The most distinctive residue on this face of the target is a histidine, an aromatic ring that can also hydrogen-bond, set among greasy and small polar side chains. The target is a DUF7792 domain-containing protein from Paspalum, and the binder is an 87-residue minibinder.

Target sequence: MADIAFGILEKLIKLGLKIQEQAKTARQNEQECQSLEQDVAILIGILSLLQRNNREVISHPAMNATLSGLEKSLDSALSLVTDCQGRNALRRFFGAGHMSRQLRQVQNDIKWKMDMGTFATNMLHLELTITLTKTIHYHGAHPPPLTQPQVTQ

Starting binder sequence: NDDDEKRMRKKVRRLAKMVIAIADQVDAAIERGDKDERKEQKRDVRQLKQRVKILLKNGAKNPVTQILLSLILVVLTSMLIQALRNQ

The two are predicted to dock like this:
Amino acid sequence: MADIAFGILEKLIKLGLKIQEQAKTARQNEQECQSLEQDVAILIGILSLLQRNNREVISHPAMNATLSGLEKSLDSALSLVTDCQGRNALRRFFGAGHMSRQLRQVQNDIKWKMDMGTFATNMLHLELTITLTKTIHYHGAHPPPLTQPQVTQ
Amino acid sequence: NDDDEKRMRKKVRRLAKMVIAIADQVDAAIERGDKDERKEQKRDVRQLKQRVKILLKNGAKNPVTQILLSLILVVLTSMLIQALRNQ
Repeated sequence: MADIAFGILEKLIKLGLKIQEQAKTARQNEQECQSLEQDVAILIGILSLLQRNNREVISHPAMNATLSGLEKSLDSALSLVTDCQGRNALRRFFGAGHMSRQLRQVQNDIKWKMDMGTFATNMLHLELTITLTKTIHYHGAHPPPLTQPQVTQ
Repeated sequence: NDDDEKRMRKKVRRLAKMVIAIADQVDAAIERGDKDERKEQKRDVRQLKQRVKILLKNGAKNPVTQILLSLILVVLTSMLIQALRNQ
């Protein structure tokens, strides 16, 4: 389970980096490609944080399903950006308007999946908070009490 | 809409405060760990705190701000649980 989730995560990061490279090189249809590159850059940042030491998060079924869905969306994004770059008689045939609509559709799909990821993340955090409370009570030996944090502002 | 933006800024700031509070608890918990493992974990916590500061500057205008803060919160809470279990 965890090995599969880490594999998907690594593939997503590699896909994201390829998309950034292709979008940067294209320099065409600047508004939609720039928006896609920005969204992908933010996503890569999230995935890099998860990759390091977050086995419980990555292994959670809701997160695994979200990451697998994102892989399909990033595959679509890479295909569209690659088609934009000049080995595509299809782009000249369909025109810029058609390509812009397809890029917007993929961008919106990525944003929808990130919104669903927020919901899954919040549910996972609720589970972790319950586990944290139990962990504090069960072991007896505590870190400094949580009841009186001092916040210097 | 100014009211909607103000409400979102308050939500983002509240979430960021929770993230920082958990990060401080992780810092306290990892002080009891192995010296080399402690160094790596403290570097990770420091980087996550710096990310929170950047996200606060971006504010509620970036739709990804909330998911990034939520993911950082999950990561830090998971680290705290692991640190407490290793004691």

All the structures and all the binding outcomes described here are computational predictions, not laboratory measurements, so whether any design really binds is unknown.

The histidine is target His125. In the starting model, binder helix 3 lay along it: Leu73 and Val74 touched the ring, and Thr77 touched it and hydrogen-bonded to it. Further along helix 3, Leu68 and Leu71 met target Ile46, while Leu80 and Ile81 met target Leu132. Binder Asp44, on helix 2, formed a salt bridge with target Arg52. Each mutant below was compared with the working design, meaning the best one so far by computed outcome.

## Mutant 1: positions 67, 68, 73 and 75

Ile67Val/Leu68Met/Leu73Phe/Val75Ile changed four helix 3 residues. By the model, it was about as likely to bind as the working design, which stayed unchanged. Val67 lost target Met114 but kept Gly117 and Thr118. Met68 added Asp39 and Leu43 to Ile42 and Ile46. Phe73 still met His125, and Ile75 exchanged Asn54 for Ile46. All four swaps kept greasy side chains, which probably explains the small effect.

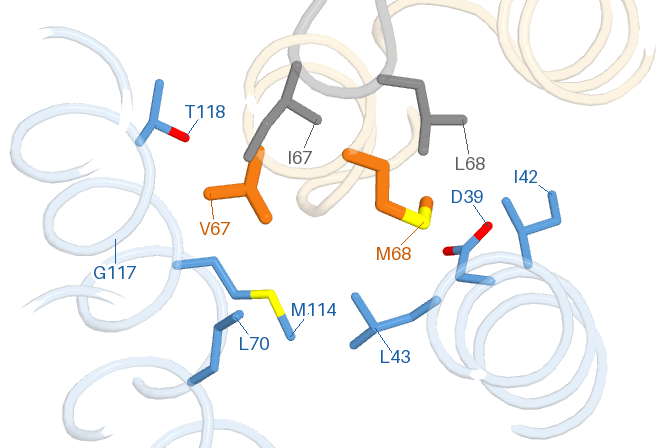
Leu68Met and Ile67Val near target Asp39, Ile42, Met114 and Thr118, with the old side chains gray, the new ones orange and the target's residues blue. In every panel, a dashed line is a polar contact in that particular model; the discussion ignores those that don't recur across predictions.

## Mutant 2: positions 48, 70, 71 and 73

Leu48Met, on helix 2, was joined by Ser70Asn/Leu71Phe/Leu73Ile on helix 3. The mutant was less likely to bind, by the model, and was not kept. Met48 and Phe71 both gained greasy neighbors, Phe71 reaching target Met63, Thr66 and Met114. Ile73 still met His125. But Asn70 lost Ser70's hydrogen bond to target Asn122, and Thr77 lost its bond to His125. Those polar losses may have outweighed the added greasy contact, though the four edits cannot be separated.

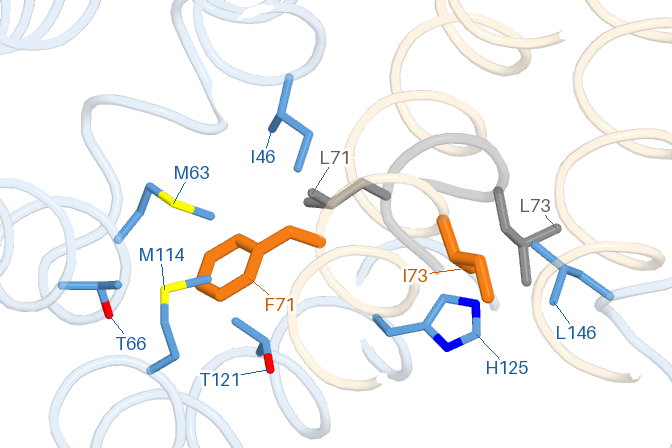
Leu71Phe and Leu73Ile near target Ile46, Met63, Met114 and His125.

## Mutant 3: positions 1, 5, 73 and 75

Asn1Ser/Glu5Asp sat near the start of the chain, and Leu73Ile/Val75Ile on helix 3. By the model, this combination was less likely to bind, so the working design stood. Residues 1 and 5 touched nothing on the target before or after. Ile73 kept His125, Ile75 again traded Asn54 for Ile46, and the unedited Leu71 lost target Thr121. These small shifts don't clearly explain the result; the same edit at 75 was part of the neutral first mutant.

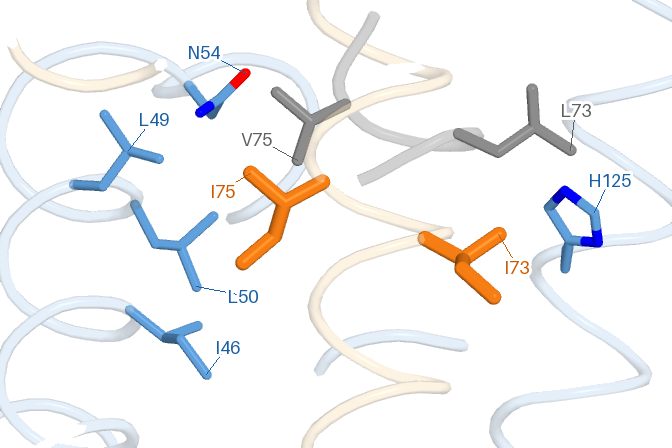
Val75Ile and Leu73Ile near target Ile46, Leu50, Asn54 and His125.

## Mutant 4: positions 74, 75, 81 and 84

Val74Thr/Val75Leu/Ile81Lys/Leu84Ile ran down the second half of helix 3. The model rated the mutant far less likely to bind, and it was dropped. It could not place this binder on the target with confidence, so no new contacts can be read. Before the edits, Val74 had met Val57, Leu124, His125 and Leu128, and Ile81 had met Leu128, Thr131 and Leu132. A likely contributor was the lysine, which put a charge where a greasy side chain had been.

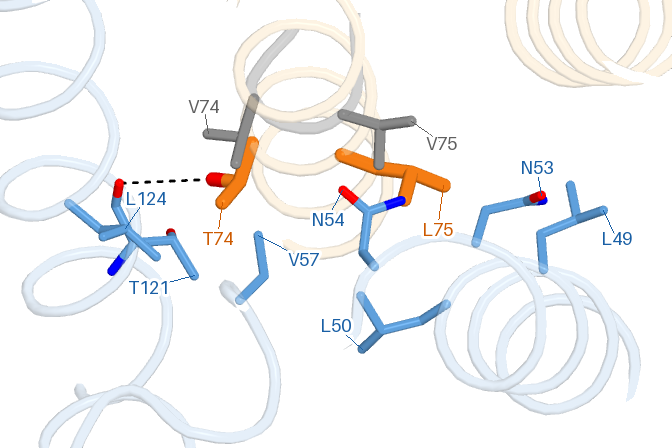
Val74Thr and Val75Leu near target Leu50, Asn54, Val57 and Leu124.

## Mutant 5: position 84

Leu84Val was a single edit near the end of helix 3. It was more likely to bind, by the model, and became the working design. Leu84 had touched target Thr135 and Pro143; Val84 kept Thr135 and took up Ile136 instead of the proline. Binder Arg51 also gained contact with target Gly45. The shorter side chain may simply have fitted better here while staying greasy.

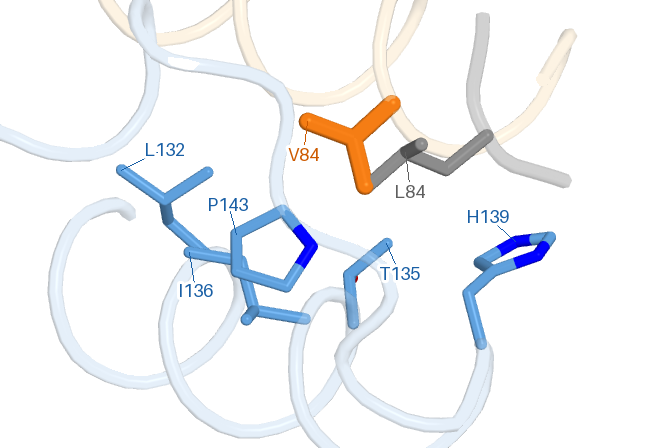
Leu84Val near target Thr135, Ile136, His139 and Pro143.

## Mutant 6: positions 64, 66 and 73

Val64Asn/Gln66Met/Leu73Phe altered three helix 3 residues. By the model, the likelihood of binding hardly moved, and the edits were not carried forward. Asn64 kept target Asp39 and Met114 and added a hydrogen bond to Asp39. Met66, like Gln66, only grazed Thr118, and Phe73 still met His125. Elsewhere, binder Ile54 lost target Ile42, which may have offset the new polar bond.

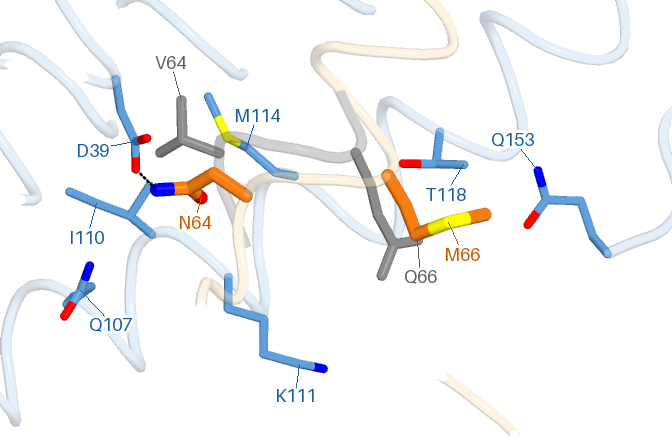
Val64Asn and Gln66Met near target Asp39, Lys111, Met114 and Thr118.

## Mutant 7: positions 16, 46, 67 and 70

Ala16Leu on helix 1 and Arg46Ala on helix 2 were combined with Ile67Phe/Ser70Gln on helix 3. The mutant was more likely to bind, by the model, and all four edits were kept. Residues 16 and 46 had no steady contact with the target, before or after. Phe67 held on to Leu70, Met114 and Gly117 and added Thr66. Ser70's hydrogen bond to Asn122 gave way to one from the Gln70 side chain to the backbone of Thr121. The larger greasy surface at 67 may have helped, but no edit was tested alone.

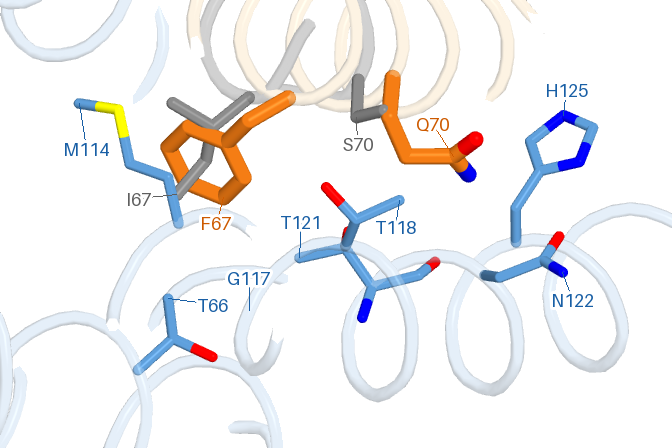
Ile67Phe and Ser70Gln near target Thr66, Met114, Thr121 and Asn122.

## Mutant 8: positions 67, 70, 78 and 80

Phe67Glu/Gln70Leu/Ser78Pro/Leu80Val spanned much of helix 3. This mutant was far less likely to bind, by the model, and the working design stayed. No confident placement came out, so the new side chains' contacts are unknown. At stake were Phe67's greasy contacts, Gln70's bond to the Thr121 backbone, Ser78's hydrogen bond to target Asn54 and Leu80's contact with Leu132. The glutamate probably suited its site poorly, since it brought a charge to a place occupied by an aromatic ring.

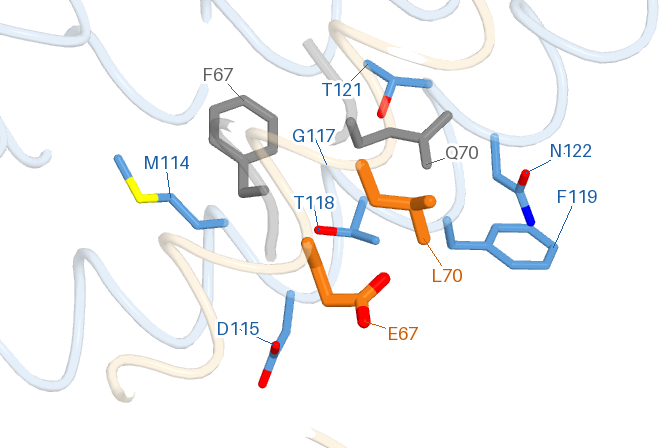
Phe67Glu and Gln70Leu near target Met114, Gly117, Thr121 and Asn122, with the mutant laid onto the earlier design's pose.

## Mutant 9: position 72

Ile72Leu was another single edit on helix 3. Less likely to bind, by the model, it was set aside. Both side chains met target Ile46, and they are equal in size and greasiness. The visible differences lay elsewhere: Asp44 lost a hydrogen bond to target Asn53, and Gln70 lost its bond to the Thr121 backbone, while a few contacts appeared around helix 2. The changed shape of the side chain may have caused these shifts, but the contacts at 72 don't show it.

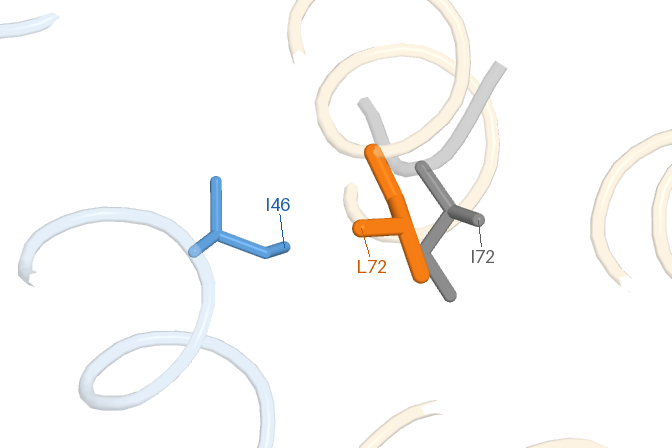
Ile72Leu near target Ile46.

## Mutant 10: positions 67, 70 and 72

Phe67Leu/Gln70Phe/Ile72Val left all three helix 3 sites greasy. By the model, it was far less likely to bind, and none of it was retained. Leu67 lost target Thr66 and Leu70, keeping only Met114 and Gly117. Phe70 touched Thr118, Thr121 and Asn122 but gave up the hydrogen bond to the Thr121 backbone. Val72 still met Ile46. A nonpolar ring cannot replace glutamine's hydrogen bond, which may be part of the cost.

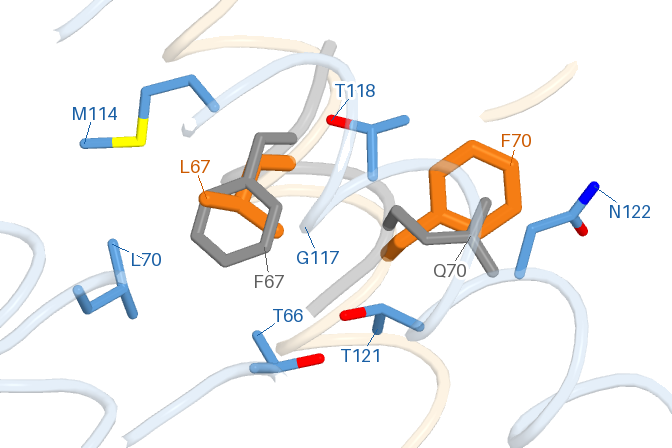
Phe67Leu and Gln70Phe near target Thr66, Leu70, Thr121 and Asn122.

## Mutant 11: position 6

Lys6Gln removed a positive charge from helix 1. The mutant was about as likely to bind, by the model, and the lysine stayed. Neither side chain reached the target. Ser78 lost its packing against target Asn54, with no evident penalty. The weak effect fits an edit made away from the interface.

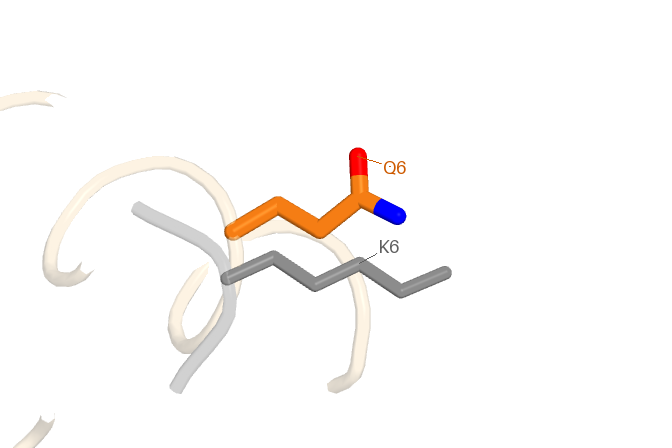
Lys6Gln, with no target residue close enough to be drawn.

## Mutant 12: positions 74, 81 and 87

Val74Leu/Ile81Leu on helix 3 came with Gln87Met at the chain's end. By the model, the mutant was less likely to bind, and the working design was unchanged. Leu74 kept all its neighbors and added Thr121. Leu81 exchanged Leu128 for Thr135, and residue 87 only grazed the target either way. Meanwhile Gln70 lost its bond to the Thr121 backbone, Leu71 lost Met63 and Val84 lost His139. Those losses may have outweighed the gain at 74.

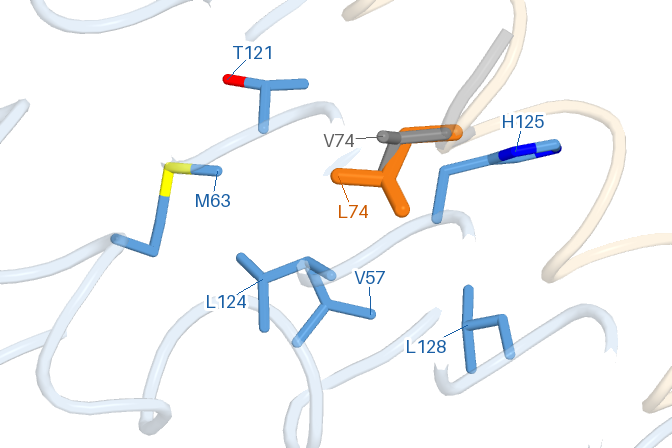
Val74Leu near target Val57, Thr121, Leu124 and Leu128.

## Mutant 13: position 33

Gly33Asp was a lone edit in the loop between helices 1 and 2. It was far less likely to bind, by the model, and glycine was kept. Residue 33 touched no target residue in either version. The one recorded shift was Gln70's hydrogen bond, which moved from the Thr121 backbone to Asn122. Contacts therefore don't explain so large a drop. Glycine is the most flexible residue, so the loop's own shape may have suffered.

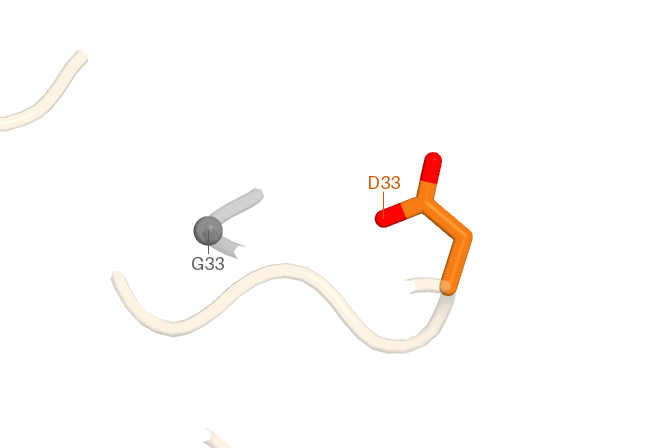
Gly33Asp, with the old binder laid onto the new pose and no target residue close enough to be drawn.

## Mutant 14: position 73

Leu73Gln was a single edit at the contact with His125. The model made it less likely to bind, and leucine stayed. Gln73 still touched His125. Gln70's hydrogen bond again moved from the Thr121 backbone to Asn122, and Val84 lost His139. Trading a greasy side chain for a polar one probably weakened the packing here, even with the contact still present.

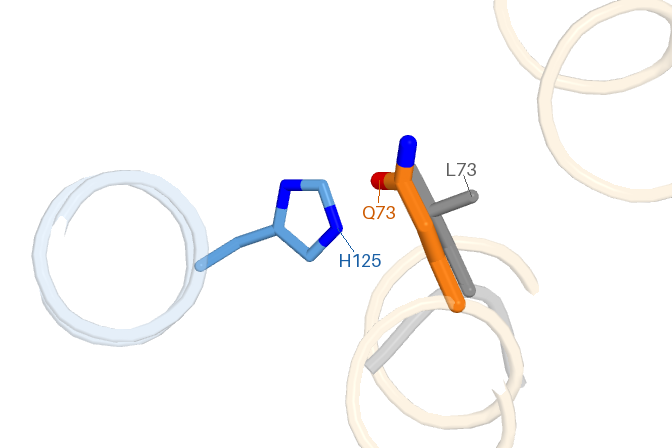
Leu73Gln near target His125.

## Mutant 15: positions 49, 64 and 74

Lys49Val on helix 2 joined Val64Thr/Val74Ile on helix 3. The mutant was more likely to bind, by the model, and its three edits entered the working design. Residue 49 never touched the target. Thr64 kept Met114 but lost Asp39 and Lys111, while Ile74 kept its neighbors and added Thr121. Asp44 lost its salt bridge with Arg52, yet binder Arg9 formed one with Asp39, and Arg13 and Leu16 reached Ile42. The new pairing of opposite charges may have helped; the edits' separate shares are unknown.

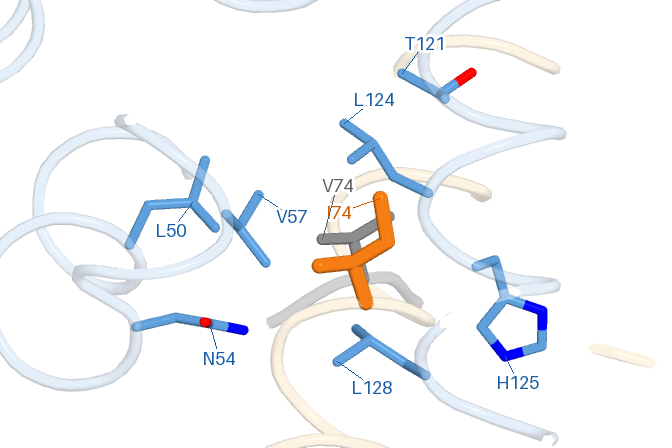
Val74Ile near target Val57, Thr121, His125 and Leu128.

## Mutant 16: position 19

Val19Ala trimmed a helix 1 side chain. By the model, it was about as likely to bind, and valine was retained. Val19 had met target Leu49; the smaller alanine scarcely reached it. That contact probably contributed little.

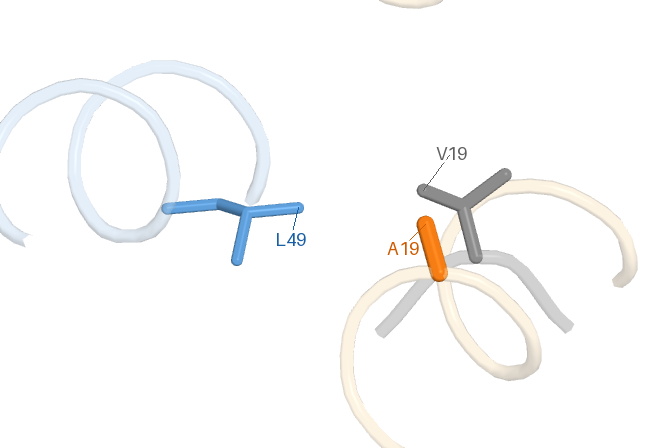
Val19Ala near target Leu49.

## Mutant 17: positions 9 and 71

Arg9Asp on helix 1 was paired with Leu71Gly on helix 3. The pair was less likely to bind, by the model, and was rejected. Asp9 lost the salt bridge with target Asp39, and Gly71 barely reached Ile46, where Leu71 had met both Ile46 and Met63. The whole pose shifted: Phe67 picked up Asp39, Ile42 and Ile110, while Arg13 and Leu16 lost Ile42. Setting a negative charge near Asp39 was probably unfavorable, though the glycine's share is unknown.

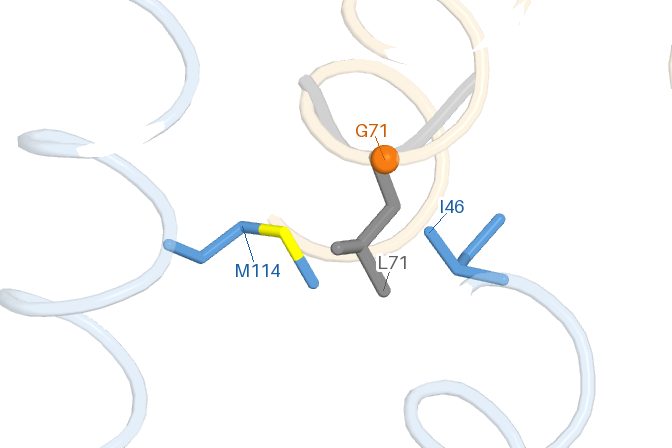
Leu71Gly near target Ile46 and Met114, with the old binder laid onto the new pose.

## Mutant 18: positions 56 and 68

Leu56Lys on helix 2 came together with Leu68Met on helix 3. This mutant was more likely to bind, by the model, so both edits were adopted. Lys56 only brushed target Thr118. Met68 kept Ile42 and Ile46 and swapped Leu43 for Asp39. Arg9 added a hydrogen bond to Gln38, and the Gln70 side chain gained one to the Thr118 backbone, while Ile74 lost Thr121. The extra polar bonds may account for the gain, but neither edit was isolated.

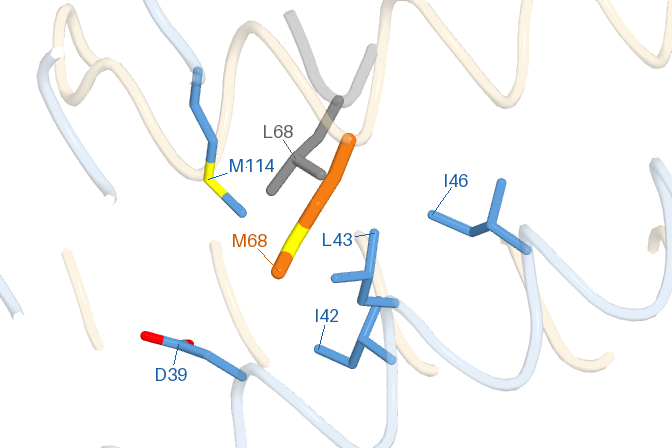
Leu68Met near target Asp39, Ile42, Leu43 and Ile46.

## Mutant 19: positions 71 and 72

Leu71Ile/Ile72Val reshaped two neighboring helix 3 residues. By the model, the mutant was less likely to bind, and the working design kept both originals. Ile71 held Ile46 and Met63 and added Leu50. Val72 lost Ile46 and only skimmed Leu49. Thr64 gained a hydrogen bond to Asp39, but Leu16 lost Ile42 and Ile46. The smaller valine's lost contact may have contributed.

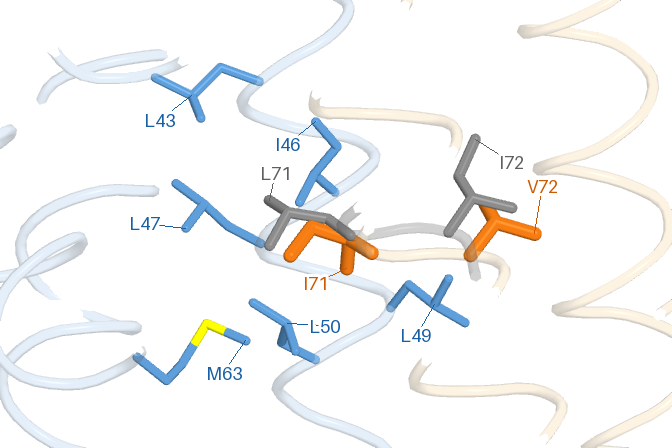
Leu71Ile and Ile72Val near target Ile46, Leu49, Leu50 and Met63.

## The final design

The best design overall was the one reached with Leu56Lys/Leu68Met. It was far more likely to bind than the starting design, by the model, and its predicted interface was confident.

Final binder sequence: NDDDEKRMRKKVRRLLKMVIAIADQVDAAIERGDKDERKEQKRDVAQLVQRVKILKKNGAKNPTTQFMLQLILIVLTSMLIQAVRNQ

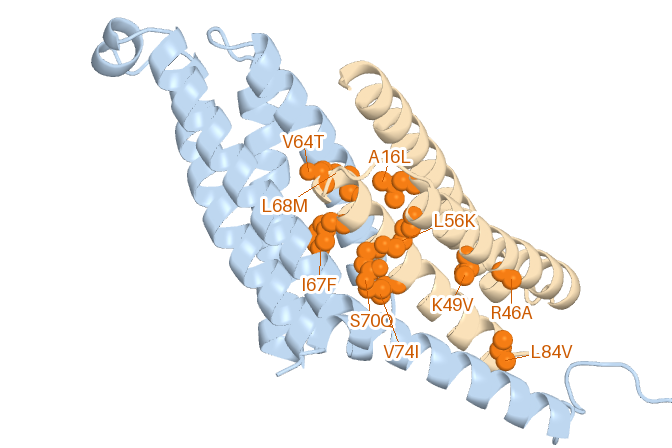
The whole final complex, with the target pale blue, the binder pale orange and the side chains that differ from the start as orange spheres.

## What this target wants from a binder

The predictions favored a mostly greasy helix 3 with a few well-placed polar groups. At 67, phenylalanine was part of a gain, while glutamate and leucine each appeared in large losses. At 70, the glutamine side chain bonded to the target's backbone at Thr118 and Thr121; leucine and phenylalanine there came with large losses, always alongside other edits.

Leucine at 73 suited His125. Glutamine alone was worse, phenylalanine appeared only in neutral combinations and isoleucine only in poorer ones. Isoleucine at 72 was favored over leucine, and valine at 84 over leucine, both in single-edit tests. Keeping leucine at 71, and isoleucine at 74 and 81, is sensible but less certain, because edits there always came in groups. Methionine at 68 was neutral in one group and part of a gain in another.

On helix 1, the predictions favored positive Arg9 facing Asp39, and the final model also paired Asp24 and Asp27 with target Arg52. They also favor avoiding charges within the greasy stretch of helix 3, and leaving Gly33 alone even though it touches nothing on the target.